# Designing a minibinder for a ketosteroid isomerase-like protein

The target is a ketosteroid isomerase-like protein from Saccharopolyspora.

Target sequence: MSHPLDPALSKTDREQISARLHRFTTALDEKDFHAYADCYTEDGILELPWGQHEGREGLAEAVSANLAKFPRTQHTTRDHVITQDGDRGTLRAQLHSVHWRSEADTDPWIVEGIYDCRLTRTASGWKFSNVALSVVSQQGGHDELEAL

Starting binder sequence: SSKWRLNLDVEPEELRRHLIAMYPGMSAAEFRGLIERVRSENPDASPAVIELLRKLAEAAERR

Predicted starting complex, target first:
């Protein structure tokens, strides 16, 4: 059971957990998809509303393919809410992400979302055992979908 | 070597809404990969799911 208001008991872990998400988003924006995948445990899961990616193996390639049409992205998280119980933790964060299809893109794809994450303390630090993205709203980056 | 799995337990209308909402961030190759996984792992899946994924793949290729 975590006590986030007790800095003497959880300060270093809370800072590490929050920093893990910052490394996660930095890796995405720098196109360092192996660093992104390294943020996960071996069995870590990325959950999206329509499906999930199981395990760290192949994750860098999958996310690289998913973002291939966006040469520039910017992921910003805020309002990190962290709990901790021993070697297990949770992190909920608000996400604002912007995806440009080119340098001249005047209608980038913008997502307001929520990351709900579970983490495990490992020998290499805290790593994500599960990252779930929920989409609150989105705009831009339009293609015509009327026939669907 | 993608390990994406589509969530077929979601109602078809809800699945459609999710896929359309995520469409701007997905490539034609990702939609084709989902088609191949559904065919191989869920051979009794509704033809409507395959048709939706195919239409999304075609739309993504036109971008």
């Amino acid at each position: 059971m975590s006590h986030p208001l007790d800095p003497a008991l959880s300060k270093t872990d809370r800072e590490q957990i929050s920093a893990r998400l910052h490394r996660f988003t930095t890796a995405l924006d720098e196109k360092d998809f192996h660093a992104y995948a390294d943020c996960y445990t071996e069995d870590g899961i990325l959950e999206l509303p329509w499906g999930q990616h199981e395990g760290r193996e192949g994750l860098a390639e999958a996310v690289s393919a998913n973002l291939a049409k966006f040469p520039r992205t910017q992921h910003t998280t805020r309002d990190h809410v962290i709990t901790q119980d021993g070697d297990r933790g949770t992190l909920r964060a608000q996400l604002h992400s912007v995806h440009w299809r080119s340098e001249a893109d005047t209608d980038p794809w913008i997502v307001e979302g929520i990351y709900d994450c579970r983490l495990t303390r490992t020998a290499s630090g805290w790593k994500f055992s599960n990252v779930a993205l929920s989409v609150v709203s989105q705009q831009g980056g339009h293609d015509e979908l009327e026939a669907l | 070597s993608s390990k994406w799995r589509l969530n077929l337990d979601v109602e078809p209308e809800e699945l459609r809404r999710h896929l359309i909402a995520m469409y701007p961030g997905m490539s034609a190759a990702e939609f084709r990969g989902l088609i191949e996984r559904v065919r191989s792992e869920n051979p009794d899946a509704s033809p409507a799911v395959i048709e939706l994924l195919r239409k999304l793949a075609e739309a993504a290729e036109r971008r």

Nothing here is measured in a lab: the structures and the effect of every edit are computed predictions.

## The target's tail and surface loops

Were the binder to carry L56Y, how would it fare against the reference, the best design so far? Likely worse. The leucine in the binder's third helix packs against target L148, while the tyrosine design has no reliable pose. The ring may be too bulky, but there are no contacts to confirm this.

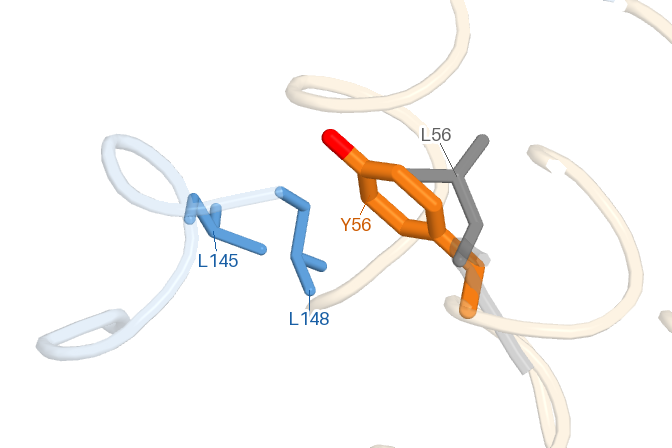
L56Y near target L145 and L148, with the old side chain gray, the new one orange and target residues blue. These views use one predicted model apiece and draw its polar contacts as dashes; the text counts only contacts that most of the models share.

Could you say whether K3G, A21T and G25M together favour binding? Yes, they are predicted to, and this design becomes the reference. In the binder's first helix, M25 packs on target N66 and W109, which glycine only grazed. Binder T21 adds packing on target V135 and Q138, while G3 gives up lysine's packing on target H53. The added packing plausibly helps, though no single edit can be credited.

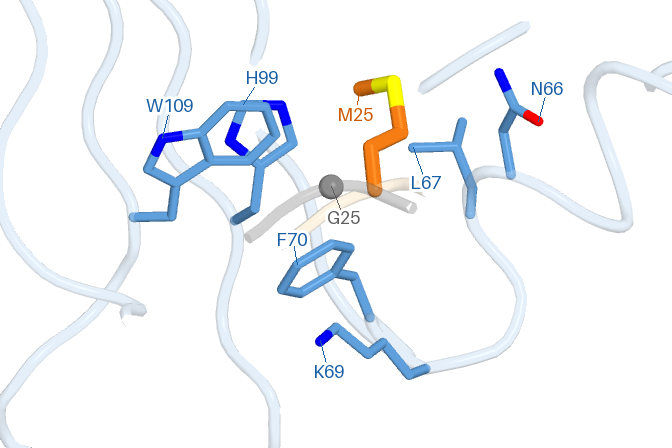
G25M with target N66, L67, K69, F70, H99 and W109.

Is it true that the N7Q design and the reference are expected to bind about equally? No, N7Q is predicted to bind worse. Both loop residues form a backbone hydrogen bond with target W50. Elsewhere, binder Y23 gains contact with target H142, and binder R63 loses its salt bridge to target D143. The local contacts do not explain the decline.

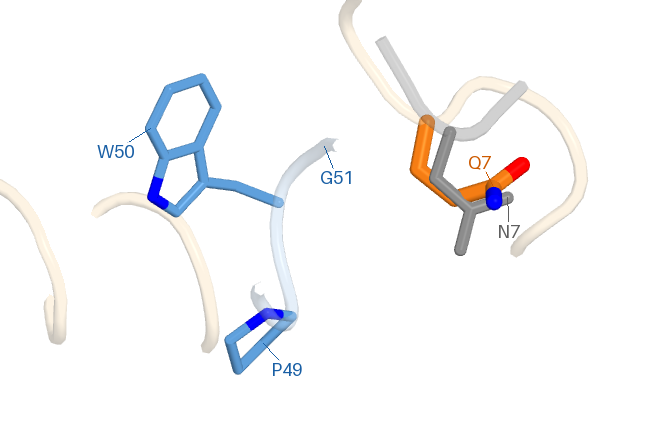
N7Q with target P49, W50 and G51.

## The target's helix and the surface around W50

Is complex formation favoured or disfavoured by E30D? Strongly favoured in the prediction, so D30 joins the reference. Glutamate in the binder's second helix only skims target A62, A65 and N66, whereas aspartate hydrogen-bonds to N66. The shorter side chain probably places the same charged group better. Binder N7 also gains a hydrogen bond to the backbone of target P49 and packs on W50, although binder T21 loses its bond to target Q138.

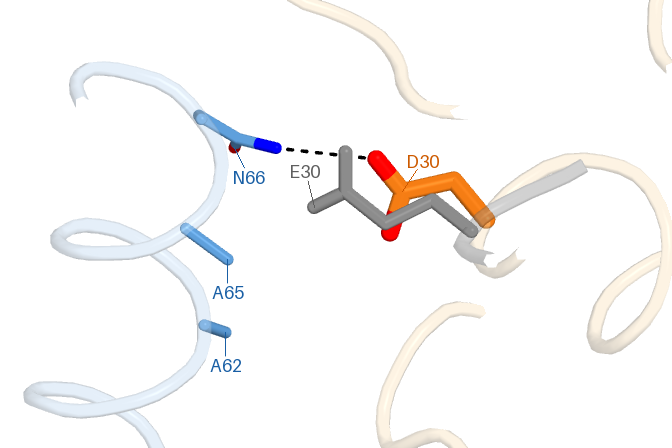
E30D with target A62, A65 and N66.

How would the binder fare with L6V? Likely far worse than the reference. Either side chain on the binder's strand makes only glancing contact with target W50 and G51, yet with valine, binder L15 and L19 both lose their packing on W50. Leucine may therefore act indirectly, supporting the residues that grip this tryptophan.

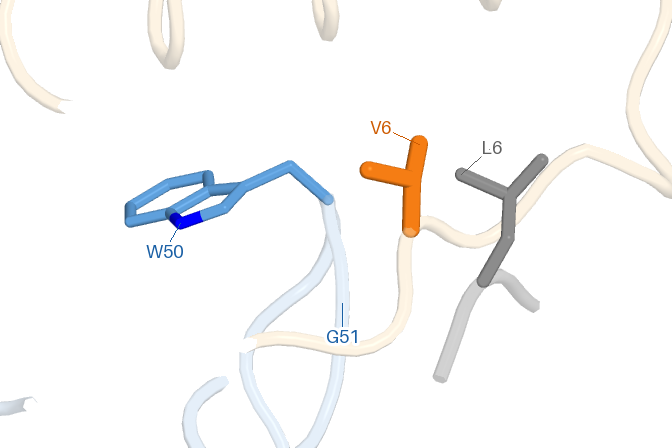
L6V with target W50 and G51.

Are W4G, R5S and M25L a favourable combination? No, they are predicted to be very unfavourable. Binder W4 packs on target L46, L48, W50, Q52, H53 and A62, while glycine merely brushes P49. Binder R5 has a backbone bond to target Q52 and a salt bridge to E54; serine instead bonds to the backbone of P49. Binder L25 keeps contact with target N66 and W109 and trades L67 for W50. The pose shifts, and binder N7 loses its hold. Removing the large tryptophan is a plausible cause, but it is not tested alone.

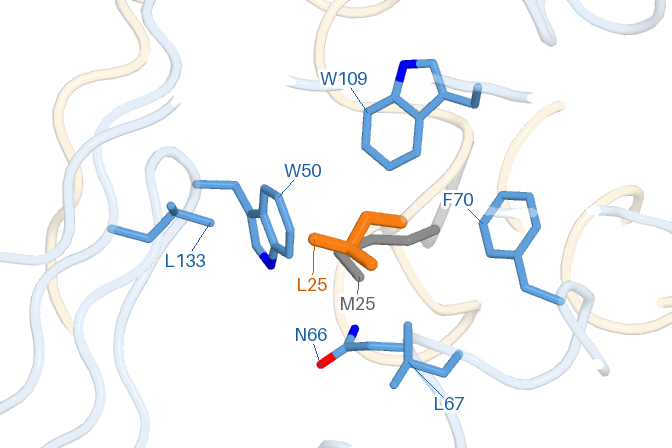
M25L with target W50, N66, L67, F70, W109 and L133.

## Along the binder's first helix

Is a design with H18D and T21I expected to bind about as well as the reference? No, it is predicted to bind worse. Binder position 18 still packs on target P49 and W50, and position 21 on target V135 and Q138. However, binder N7 loses its bond to P49 and its packing on W50. Aspartate may sit poorly beside these nonpolar rings, though the two edits cannot be separated.

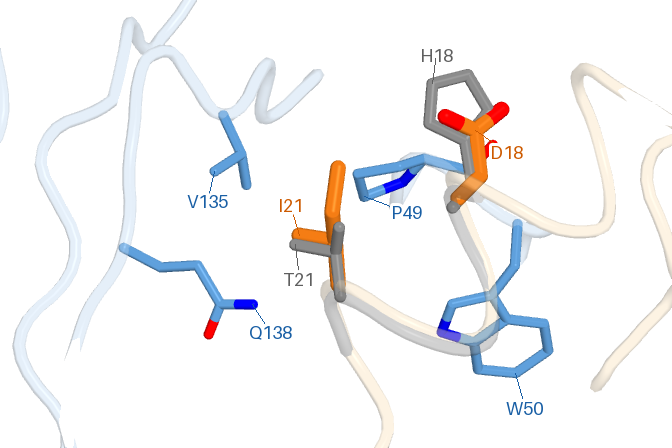
T21I and H18D with target P49, W50, V135 and Q138.

Do G3R, H18R and T21E favour or disfavour the complex? Neither, by prediction, and the reference stays. Binder R3, like glycine, scarcely meets the target. Binder R18 loses histidine's packing on target W50 but hydrogen-bonds to the backbone of P49, a bond that binder N7 loses. Binder E21 keeps contact with target V135 but not Q138. These exchanges may roughly cancel.

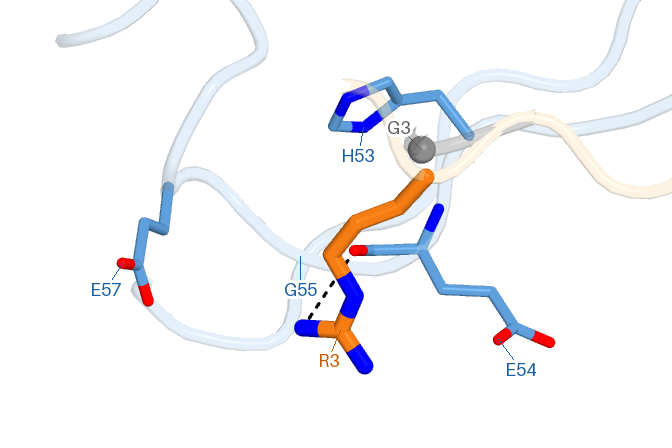
G3R with target H53, E54, G55 and E57.

What if the binder carried M22F and S27T? It is predicted to bind better than the reference, and both edits are carried forward. Binder F22 keeps methionine's contacts with target P49, W50 and W109 and reaches L133 and V135 too. A broad nonpolar ring seems suited to this hydrophobic patch. In the binder's nearby loop, T27 packs on target A65, where serine had no lasting contact, so either edit may contribute.

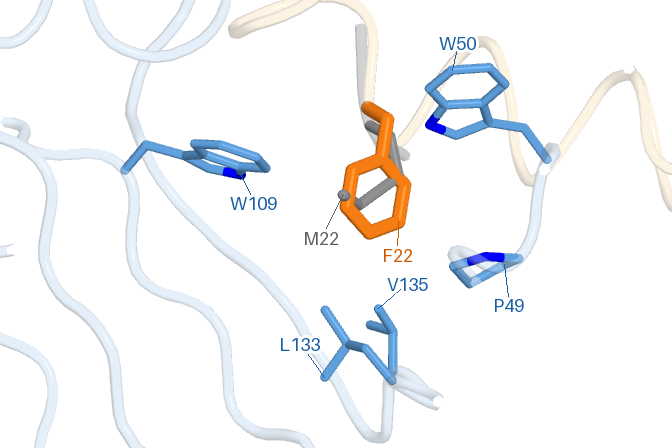
M22F with target P49, W50, W109, L133 and V135.

Would you call Y23A favourable for binding? No, it is predicted to be unfavourable. Binder Y23 lies against D143 and L145 in the target's tail, and alanine seems too small to cover them. Binder T27 also loses target A65, and binder R62 its salt bridge to target E146.

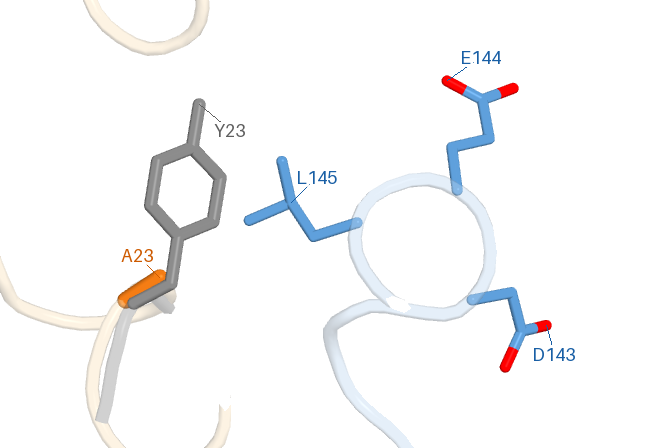
Y23A with target D143, E144 and L145.

Is a design with M25W and K55Q about equal to the reference? Yes, the two are predicted to bind similarly, so neither edit is kept. Binder W25 retains methionine's contacts with target N66 and W109 and adds L48 and W50. Binder Q55 packs on target L148, as lysine does. Losses elsewhere, including the salt bridge from binder R37 to target E54, may offset the extra packing.

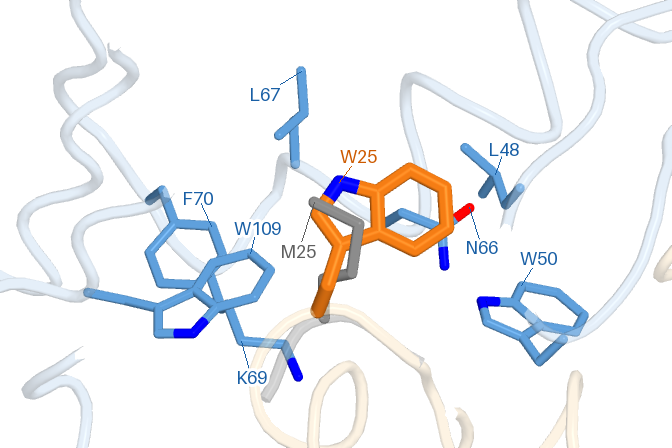
M25W with target L48, W50, N66, L67, K69, F70 and W109.

## The target's tail and the hydrophobic patch

Does R62Q favour or disfavour complex formation? Neither, in the model, and the reference is unchanged. Arginine at the end of the binder's third helix forms a salt bridge with target E146, while glutamine makes no lasting contact. The bridge appears dispensable, perhaps because water competes for charges at the edge of an interface.

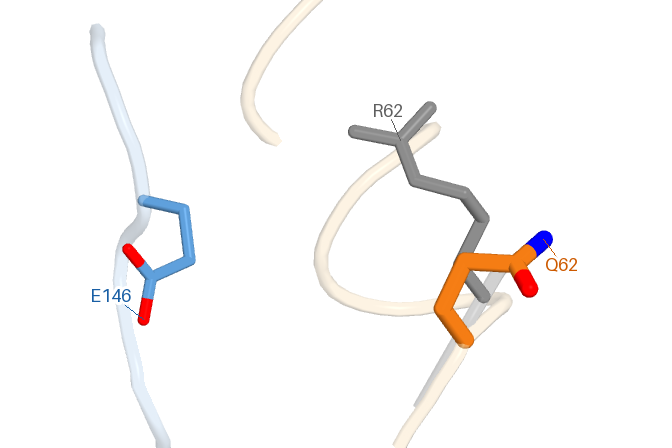
R62Q with target E146.

How would H18D, Y23A and A48E fare together? Likely far worse than the reference. Binder D18 still packs on target P49 and W50, while A23 keeps target L145 but loses D143. Binder position 48, in the third helix, has no stable target contact before or after. Binder R16 and T27 also lose packing. The drop exceeds that of Y23A alone, suggesting a further cost from one or both acidic residues.

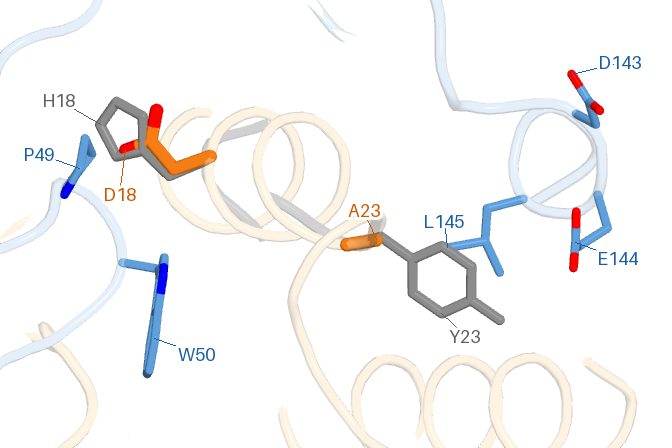
H18D and Y23A with target P49, W50, D143, E144 and L145.

Is F22Y a favourable edit? No, it is predicted to weaken binding. Tyrosine keeps target P49, W50 and V135 and gains L48, but loses W109 and L133. Its hydroxyl probably fits poorly among these nonpolar side chains and displaces the ring.

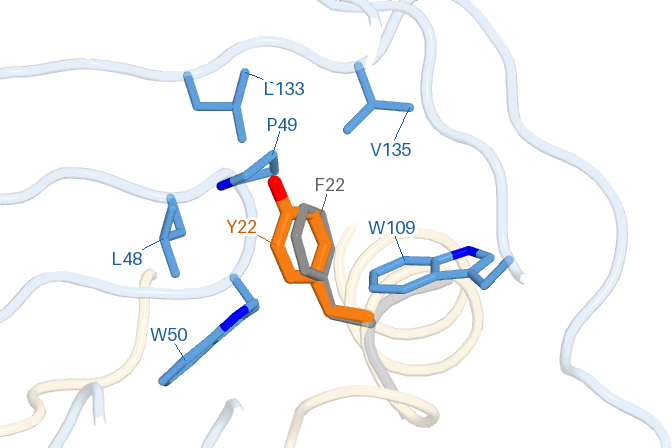
F22Y with target L48, P49, W50, W109, L133 and V135.

Is it true that F22L with Y23A matches the reference? No, the pair is predicted to bind worse. Binder L22 keeps phenylalanine's contacts except target L133, and A23 loses target D143. Since Y23A is unfavourable by itself, the effect of leucine remains unclear.

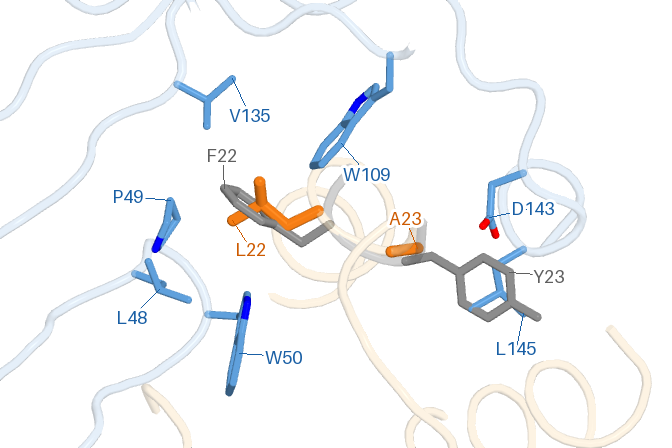
F22L and Y23A with target L48, P49, W50, W109, V135, D143 and L145.

Is the complex favoured or disfavoured by Y23F, R37Q and K55R? Neither, by prediction, so the reference stands. Binder F23 packs on target D143 and L145 as tyrosine does, suggesting that the ring matters more than the hydroxyl. Binder Q37 gives up the salt bridge to target E54, and R55 keeps the packing on target L148.

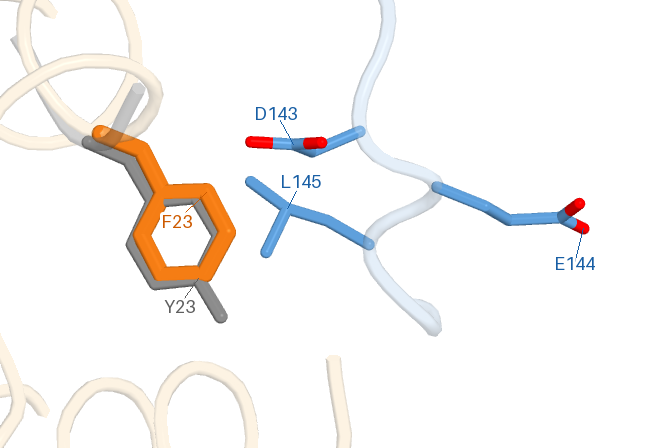
Y23F with target D143, E144 and L145.

## The edge of the target's strand

Were the binder to carry G3N, how would it compare? Likely on par with the reference, and the edit is not kept. Where glycine hardly touches the target, asparagine packs on H53 and hydrogen-bonds to the backbones of E54 and E57. Binder W4 loses target L46, however, and binder R16 and R62 lose contacts with the target's tail, which may cancel the gain.

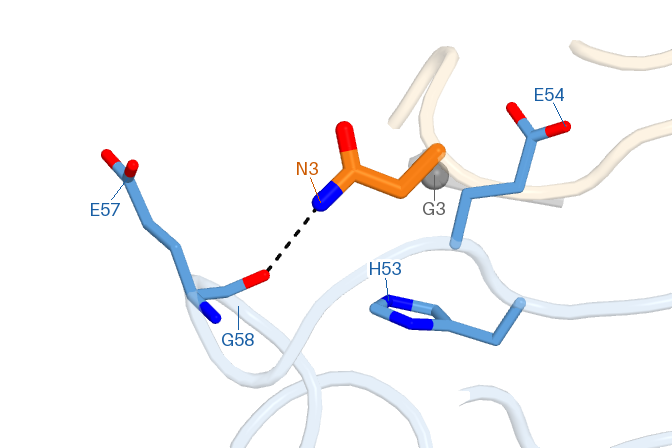
G3N with target H53, E54, E57 and G58.

## What this target wants from a binder

The best design carries K3G, A21T, M22F, G25M, S27T and E30D. It is predicted to bind far better than the start, with a confidently modelled interface.

Final binder sequence: SSGWRLNLDVEPEELRRHLITFYPMMTAADFRGLIERVRSENPDASPAVIELLRKLAEAAERR

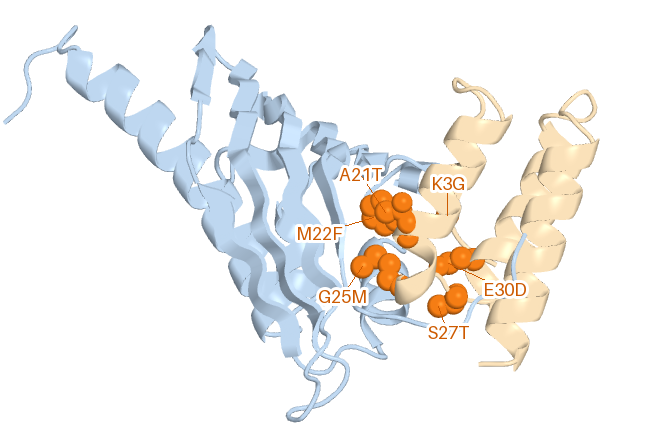
The final complex, with the target pale blue, the binder pale orange and side chains that differ from the start as orange spheres.

The predictions favour a binder that surrounds target W50 with W4, L15, H18, L19, F22, M26 and L34. Binder R5 and N7 add backbone hydrogen bonds to target Q52 and W50, with leucine preferred to valine at position 6 and asparagine to glutamine at 7.

At binder position 22, they favour a nonpolar ring that reaches target W109 and L133, and at 30, a short aspartate that hydrogen-bonds to target N66. Methionine or tryptophan appears acceptable at 25. Against the target's tail, they favour an aromatic ring at binder position 23 and leucine at 56. Position 3 appears tolerant, and the salt bridges from binder R37 and R62 seem optional.

The predictions argue against tyrosine at binder positions 22 or 56 and alanine at 23. Removing W4 and placing aspartate at 18 also look risky, although both are seen only alongside other edits.